# Substitutions in a nanobody against acyl carrier protein

Target, bacterial acyl carrier protein: MTELRETVRQFILANFLQGEDPSNLTDDTELKESGILDSLSTLKLVSFLEETFKVEFEANDLDAGNLASLASIEKLVRSKQK

Starting nanobody, numbered sequentially along its chain: QVQLVESGGGLVQPGGSLRLSCAASGITLSGYIAGWYRQAPGKQRELVARSLNSRISDYADSVKGRFTISRDNDKSTVYLQMNSLKPEDTAVYYCNIAPIFGPSSGRGESWGQGTQVTVSS

Here is the predicted structure of the unmutated complex.
């Protein structure tokens, strides 16, 4: 797991999954369908990503496919760092 | 203490427009999610729109394409531009401000007193 992806994983665990078994969040976890990301938690995640990785997102960057998993989020963030 | 004052409500015909304002005193909007909610008689309060920043917003499906949330951080003011208004938009509209990174229990959240919007022919 890359440092970027692990940073995001730790944020999700600490903010959206307090008290959950950390092994319940894997690279394959469907974040929206599992209920981990709803509309509000998505905004909080976006704010974290922008501040931590010094990137700016636009509305269409946040389509459900781009936030479907830890891997999708890493890919999105890296696409903005170029 | 954070105080929120809504304004801009009123009576308007179907198809009309209104612009709501929410003046927040005691805070800088940077670091907060700002939102508009509405409650019609006999219904539960529902989300209308949320603003994270000048680029990222969230809307209820029923208002997408008709309503636009915006903010002016320098004036600590949140706006809701409501176009193509329909009778079903009739409700009391409430401004809401919550810290992005605050307690999940809703502490630090602030609500306005509400402004009435009535859409009637």
């Amino acid at each position: 797991m890359t440092e970027l992806r692990e940073t995001v994983r730790q944020f999700i665990l600490a903010n959206f999954l307090q008290g959950e078994d950390p092994s319940n969040l894997t690279d394959d976890t469907e974040l929206k369908e599992s209920g981990i990301l709803d509309s509000l938690s998505t905004l909080k995640l976006v704010s974290f990503l922008e501040e931590t990785f010094k990137v700016e997102f636009e509305a269409n960057d946040l389509d459900a496919g781009n936030l479907a998993s830890l891997a999708s989020i890493e890919k999105l963030v890296r696409s903005k760092q170029k | 203490q954070v105080q929120l004052v809504e304004s801009g409500g009123g009576l308007v015909q179907p198809g009309g427009s209104l612009r709501l304002s929410c003046a927040a005193s005691g805070i800088t909007l940077s670091g907060y999610i700002a939102g508009w909610y509405r409650q019609a008689p006999g219904k539960q309060r529902e989300l209308v729109a949320r603003s994270l920043n000048s680029r990222i917003s969230d809307y209820a499906d029923s208002v997408k394409g008709r309503f636009t949330i915006s903010r002016d951080n320098d004036k600590s003011t949140v706006y809701l531009q409501m176009n193509s208004l329909k009778p079903e938009d009739t409700a009391v509209y409430y401004c809401n401000i919550a810290p992005i990174f605050g307690p999940s229990s809703g502490r630090g959240e602030s609500w306005g007193q509400g402004t009435q919007v009535t859409v009637s022919s």

All structures and outcomes here are computed predictions, and none has been checked by experiment.

## 1. Asn53Gln and Arg55Ser

What do Asn53Gln and Arg55Ser, both in CDR2, do to the starting nanobody?

Predicted affinity falls sharply, so the start remains the working design. Asn53 hydrogen-bonds to target Glu50, while Arg55 forms salt bridges with target Glu50 and Glu56 and a hydrogen bond to the target's Phe57 backbone. The mutant cannot be placed reliably. Losing a positive charge beside this acidic patch is a plausible cause, though neither substitution is tested alone.

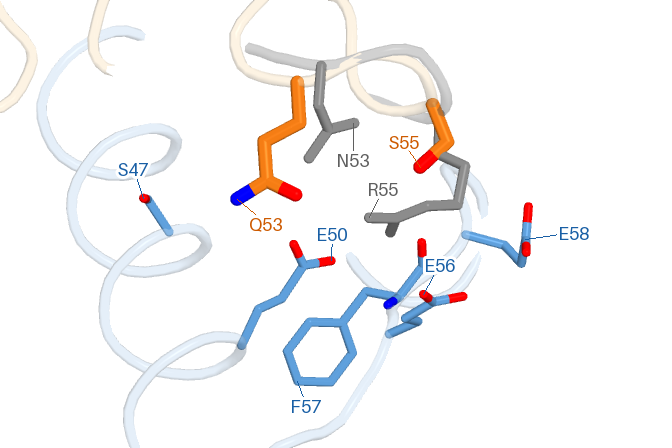
Arg55Ser and Asn53Gln overlaid on the starting pose near target Glu50, Glu56 and Phe57, with old side chains gray, new ones orange and target residues blue. Dashes in these pictures mark polar contacts in a single prediction; the text counts only contacts that most of the models share.

## 2. Ala98Val, Phe101Tyr and Arg107Gly

How does the design respond to Ala98Val, Phe101Tyr and Arg107Gly in CDR3?

Predicted affinity is essentially unchanged, and the mutant is set aside. Tyr101 trades phenylalanine's packing against target Phe11, Ser47 and Phe48 for a hydrogen bond to target Glu51. Val98 grazes target Leu40 and Lys44, and position 107 stays unengaged. With packing also shifting elsewhere, gains and losses may cancel.

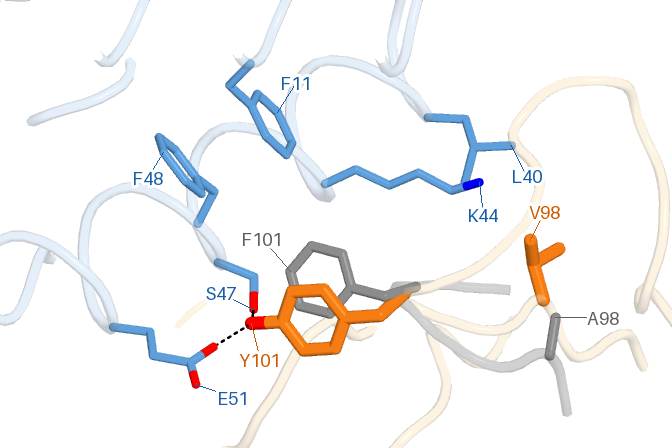
Phe101Tyr and Ala98Val with target Phe11, Leu40, Phe48 and Glu51.

## 3. Gly106Arg

What follows from Gly106Arg alone in CDR3?

The result is a predicted loss, so glycine stays. Neither residue makes a lasting contact with the target, leaving the outcome unexplained by contacts.

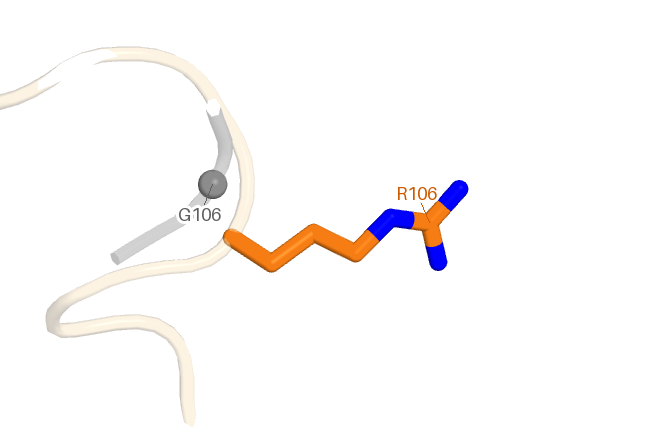
Gly106Arg, with no target residue near enough to draw.

## 4. Ile33Arg and Phe101Asn

What happens when Ile33Arg in CDR1 accompanies Phe101Asn?

This is a far poorer predicted binder, with no dependable pose, and it is dropped. Ile33 normally rests against target Leu43, and Phe101 against target Phe11, Ser47 and Phe48. Either polar replacement could disrupt this largely hydrophobic packing.

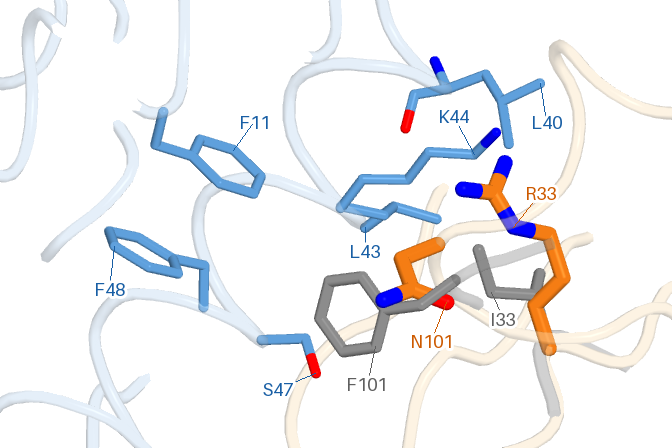
Ile33Arg and Phe101Asn overlaid on the starting pose near target Phe11, Leu43 and Phe48.

## 5. Arg50Met, Ser51Thr and Ala98Val

How do the CDR2 substitutions Arg50Met and Ser51Thr fare with Ala98Val?

Predicted affinity rises, and this becomes the working design. Met50 gives up arginine's hydrogen bond to target Ser39 but packs against target Ser39, Leu40 and Leu43. Val98 and Ile33 now reach target Leu40, and Thr51 brushes target Leu43. Better nonpolar cover of these leucines probably outweighs the losses, which include binder Asn53's hydrogen bond and binder Ile100's packing. No single substitution can be credited.

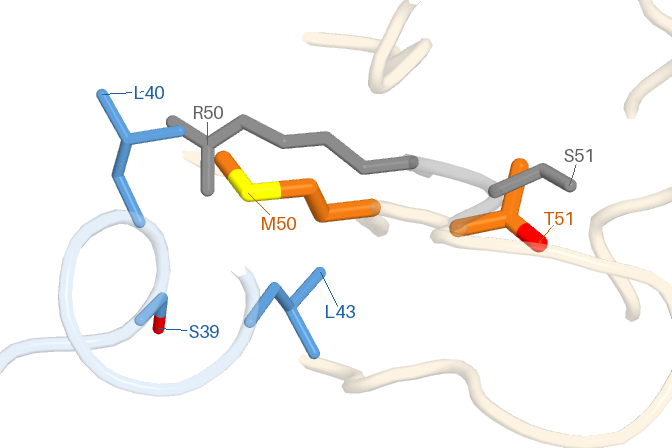
Arg50Met and Ser51Thr with target Ser39, Leu40 and Leu43.

## 6. Leu52Glu, Arg55Phe and Pro103Lys

What is the effect of Leu52Glu and Arg55Phe in CDR2 with Pro103Lys in CDR3?

The modelled interface deteriorates severely, leaving no trustworthy pose, and all three are discarded. Glu52 brings a charge where leucine lies against target Leu43, Val46 and Ser47, while Phe55 cannot reproduce arginine's salt bridge to target Glu50. Either could be responsible. Pro103 has no stable contact to lose here, but may shape its loop.

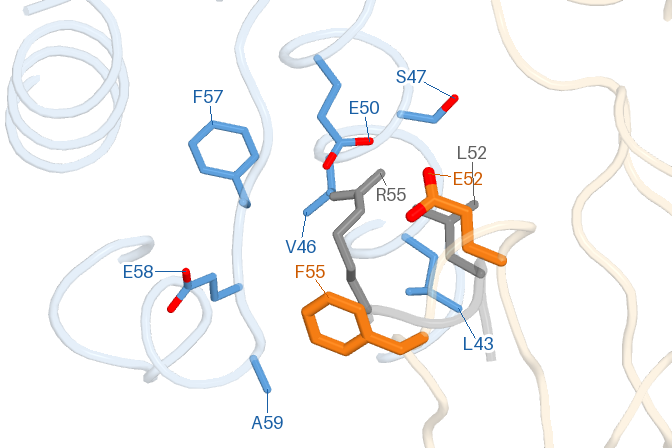
Arg55Phe and Leu52Glu with target Leu43, Val46, Glu50 and Phe57.

## 7. Phe101Asn

What does Phe101Asn do by itself?

It brings a predicted gain and joins the working design. Phe101 by now lies against target Glu51, whereas Asn101 makes no persistent contact. Removing a hydrophobic ring from beside a carboxylate may help, though no new contact explains the gain. The result casts suspicion on Ile33Arg in mutant 4, albeit in a different background.

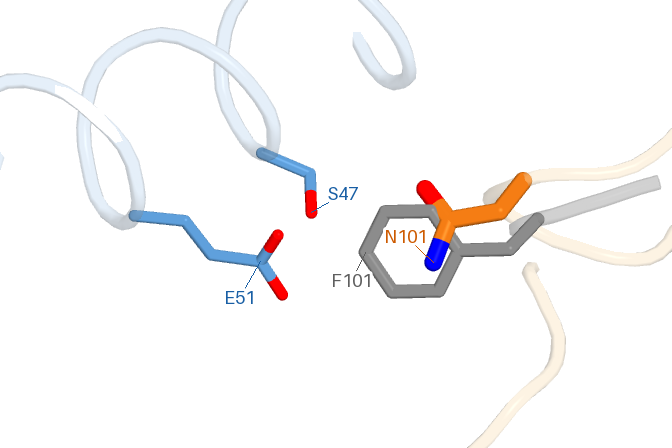
Phe101Asn with target Ser47 and Glu51.

## 8. Met50Arg, Val98Ala and Arg107Gly

Where do Met50Arg, Val98Ala and Arg107Gly take the working design?

Predicted affinity falls steeply, and none is kept. Arg50 regains its hydrogen bond to target Ser39 and Ala98 still touches target Leu40, but binder Ile56 leaves target Glu58. Position 107 remains unengaged. These modest changes hardly explain so large a loss, although methionine and valine may cover the target's leucines more snugly.

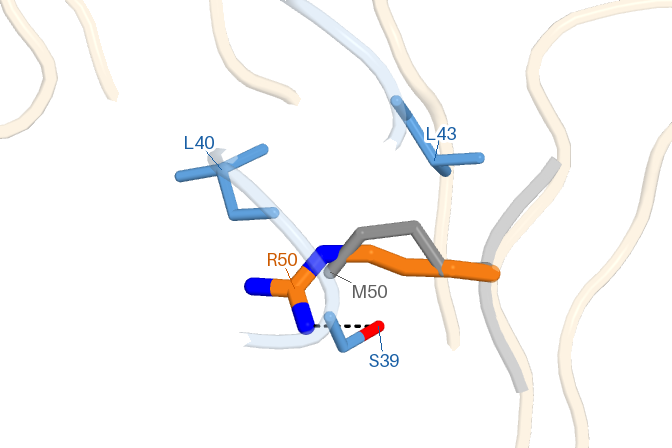
Met50Arg with target Ser39, Leu40 and Leu43.

## 9. Met50Arg and Asp58Glu

What if Met50Arg is paired with Asp58Glu in CDR2?

The mutant is a poorer predicted binder and is not retained. Arg50 again hydrogen-bonds to target Ser39, but the binder's longer Glu58 loses aspartate's bond to that serine and only skims the surface. Binder Ile33 and Ile56 also lose some packing. Both returns to arginine accompany losses, suggesting a preference for methionine without isolating it.

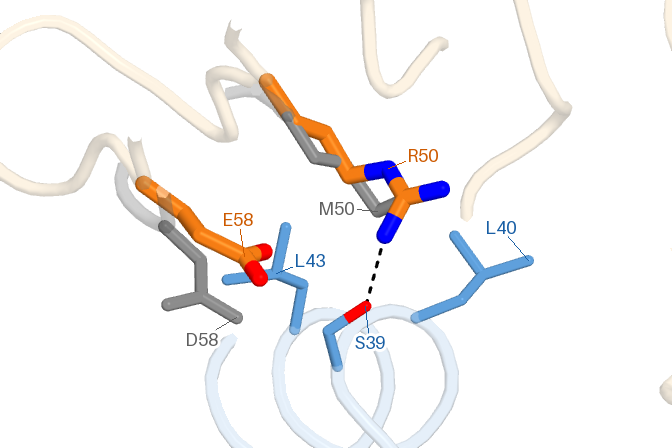
Met50Arg and Asp58Glu with target Ser39, Leu40 and Leu43.

## 10. Val98Pro and Pro103Phe

How do Val98Pro and Pro103Phe affect the design?

A large predicted loss follows, so both are rejected. The working design has Val98 against target Leu40 and Pro103's backbone hydrogen-bonded to target Lys44, whereas the mutant's placement is uncertain. Because proline restricts the backbone, adding one and removing another may reshape CDR3.

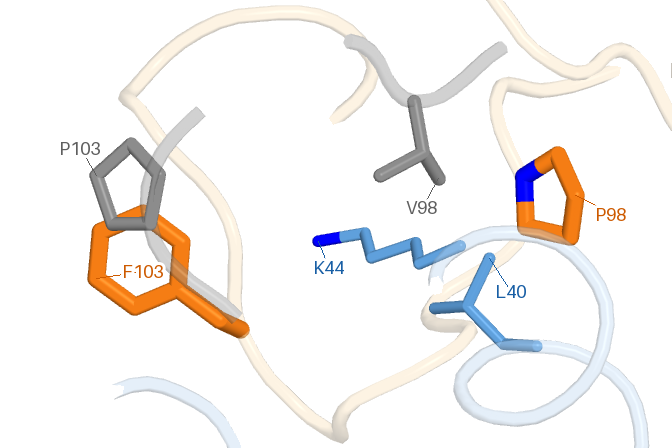
Val98Pro and Pro103Phe overlaid on the working design's pose near target Leu40 and Lys44.

## 11. Ile33Val, Thr51Ser and Ser104Asp

What comes of Ile33Val, Thr51Ser and Ser104Asp, one in each CDR?

The modelled interface deteriorates, and the working design stands. Asp104 turns serine's light touch on target Lys44 into a salt bridge, but the shorter Val33 no longer reaches that lysine. Position 51 still grazes target Leu43, and binder Arg55 loses packing against target Glu58. The new charge pair apparently fails to repay the lost packing.

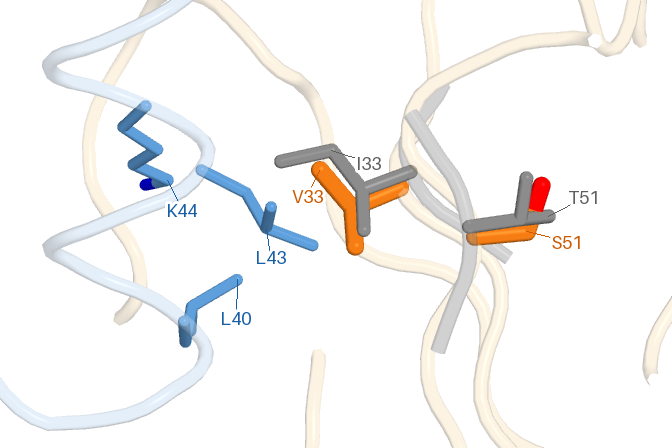
Ile33Val and Thr51Ser with target Leu40, Leu43 and Lys44.

## 12. Ser105Leu and Gly106Arg

How does the CDR3 pair Ser105Leu and Gly106Arg perform?

The modelled interface improves, and both are carried forward. Two previously unengaged positions now make contact: Leu105 nestles against target Phe16, Leu40 and Ser41, and Arg106 against target Leu40. The backbones of binder Pro99, Ser104 and Leu105 gain hydrogen bonds to target Lys44, and that of Pro103 to target Gln18. Since Gly106Arg alone is unfavorable in mutant 3, its contact may depend on Leu105 or on the substitutions adopted in between.

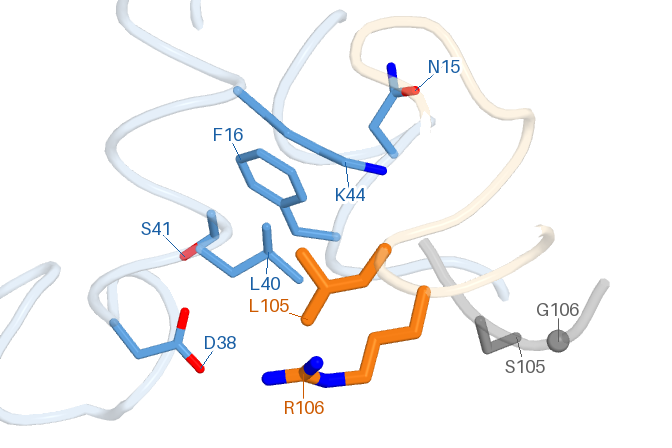
Ser105Leu and Gly106Arg near target Phe16, Leu40, Ser41 and Lys44, with the previous binder overlaid on the new pose.

## 13. Ile56Tyr and Leu105Ile

What results from Ile56Tyr in CDR2 together with Leu105Ile?

This is a much poorer predicted binder, and it is abandoned. Tyr56 adds hydrogen bonds to the target's Glu50 and Phe57 backbone but loses isoleucine's contact with target Glu58. Binder Leu52 parts from target Val46, and Ile105 misses target Ser41. The bulky ring may displace its neighbor, or the β-branched Ile105 may fit less well.

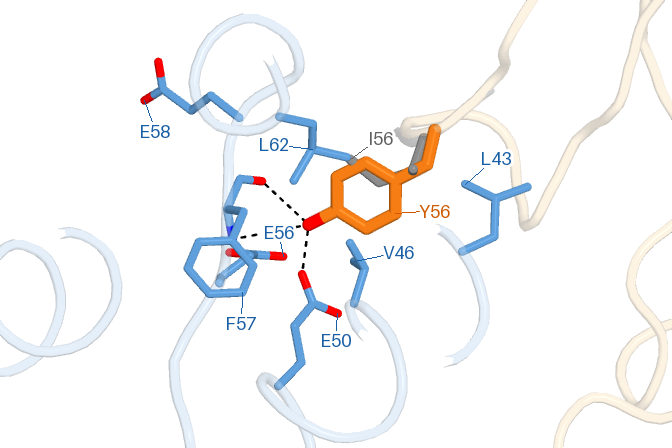
Ile56Tyr with target Val46, Glu50, Phe57 and Leu62.

## 14. Thr51Leu and Arg106Trp

How do Thr51Leu and Arg106Trp compare with the working design?

Predicted affinity falls, so neither is adopted. Both positions keep their contacts, 51 faintly with target Leu43 and 106 with target Leu40. However, binder Pro103 and Ser104 lose their backbone hydrogen bonds, and Leu105 leaves target Phe16. CDR3 seems to shift, and a new bond from binder Gly102's backbone to target Lys44 does not appear to compensate.

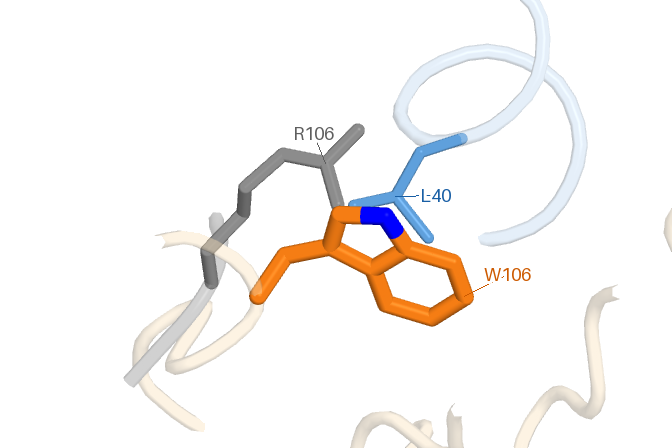
Arg106Trp near target Leu40, with the previous binder overlaid on the new pose.

## 15. Ile33Tyr and Asn101Tyr

What do Ile33Tyr and Asn101Tyr produce?

The predicted loss is large, no credible pose emerges, and the working design is unchanged. Ile33 fits against target Leu40, Leu43 and Lys44, whereas Asn101 only brushes target Glu51. Tyr101 is tolerated in mutant 2, so crowding at position 33 is the likelier cause.

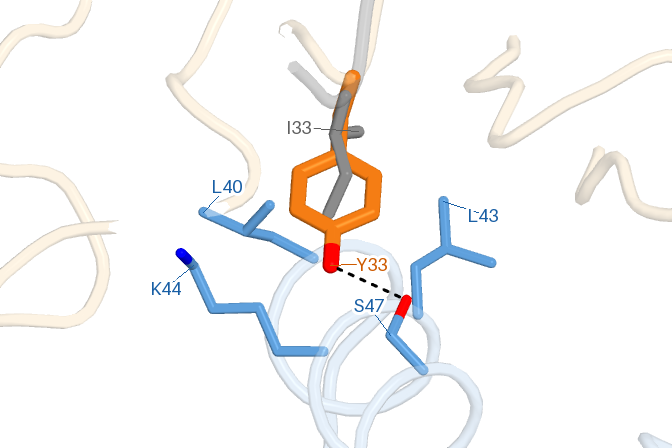
Ile33Tyr with target Leu40, Leu43, Lys44 and Ser47.

## 16. Pro103His

What does Pro103His change?

Predicted affinity falls, and proline stays. His103 hydrogen-bonds to target Asn15 in place of proline's backbone bond to target Gln18. Binder Leu105 and Arg106 both leave target Leu40, and Leu105 loses its backbone bond to target Lys44. Proline plausibly holds the loop in the shape those contacts need.

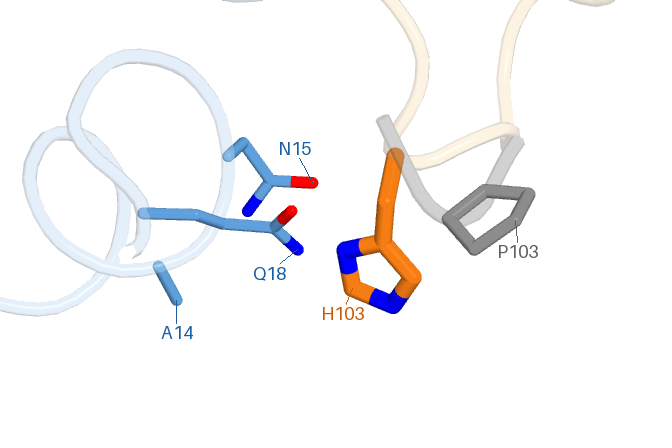
Pro103His with target Ala14, Asn15 and Gln18.

## The final design and what the target wants

Mutant 12 is the best overall, a far better predicted binder than the start, with a confidently modelled interface. It carries Arg50Met, Ser51Thr, Ala98Val, Phe101Asn, Ser105Leu and Gly106Arg.

Final sequence: QVQLVESGGGLVQPGGSLRLSCAASGITLSGYIAGWYRQAPGKQRELVAMTLNSRISDYADSVKGRFTISRDNDKSTVYLQMNSLKPEDTAVYYCNIVPINGPSLRRGESWGQGTQVTVSS

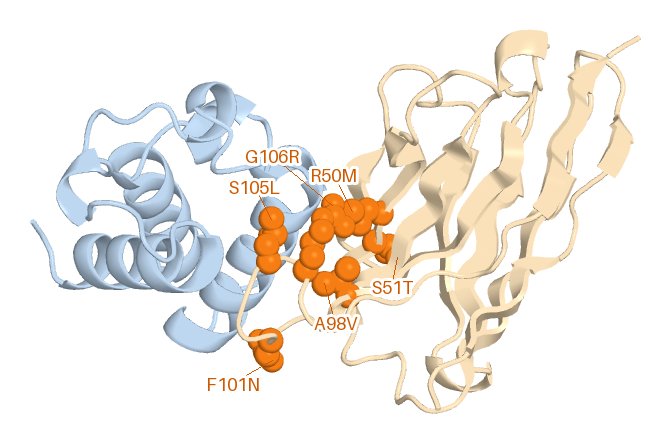
The final complex, with the target pale blue, the binder pale orange and side chains that differ from the start as orange spheres.

The predictions favor medium-sized nonpolar side chains around target Leu40 and Leu43, supplied by binder Ile33, Met50, Leu52, Val98 and Leu105, with binder Ile56 against target Phe57 and Leu62. They also favor a positive Arg55 beside target Glu50, a short acidic Asp58 at target Ser39, and a CDR3 that retains Pro103, lays Arg106 on target Leu40 and offers its backbone to target Lys44 and Gln18. At binder position 101, asparagine is preferred to phenylalanine.

Although most evidence comes from combined substitutions, the predictions argue against charges at binder positions 33, 50 and 52, aromatic bulk at 33, 56 and 106, proline at 98, and trading nonpolar packing for an extra hydrogen bond or salt bridge.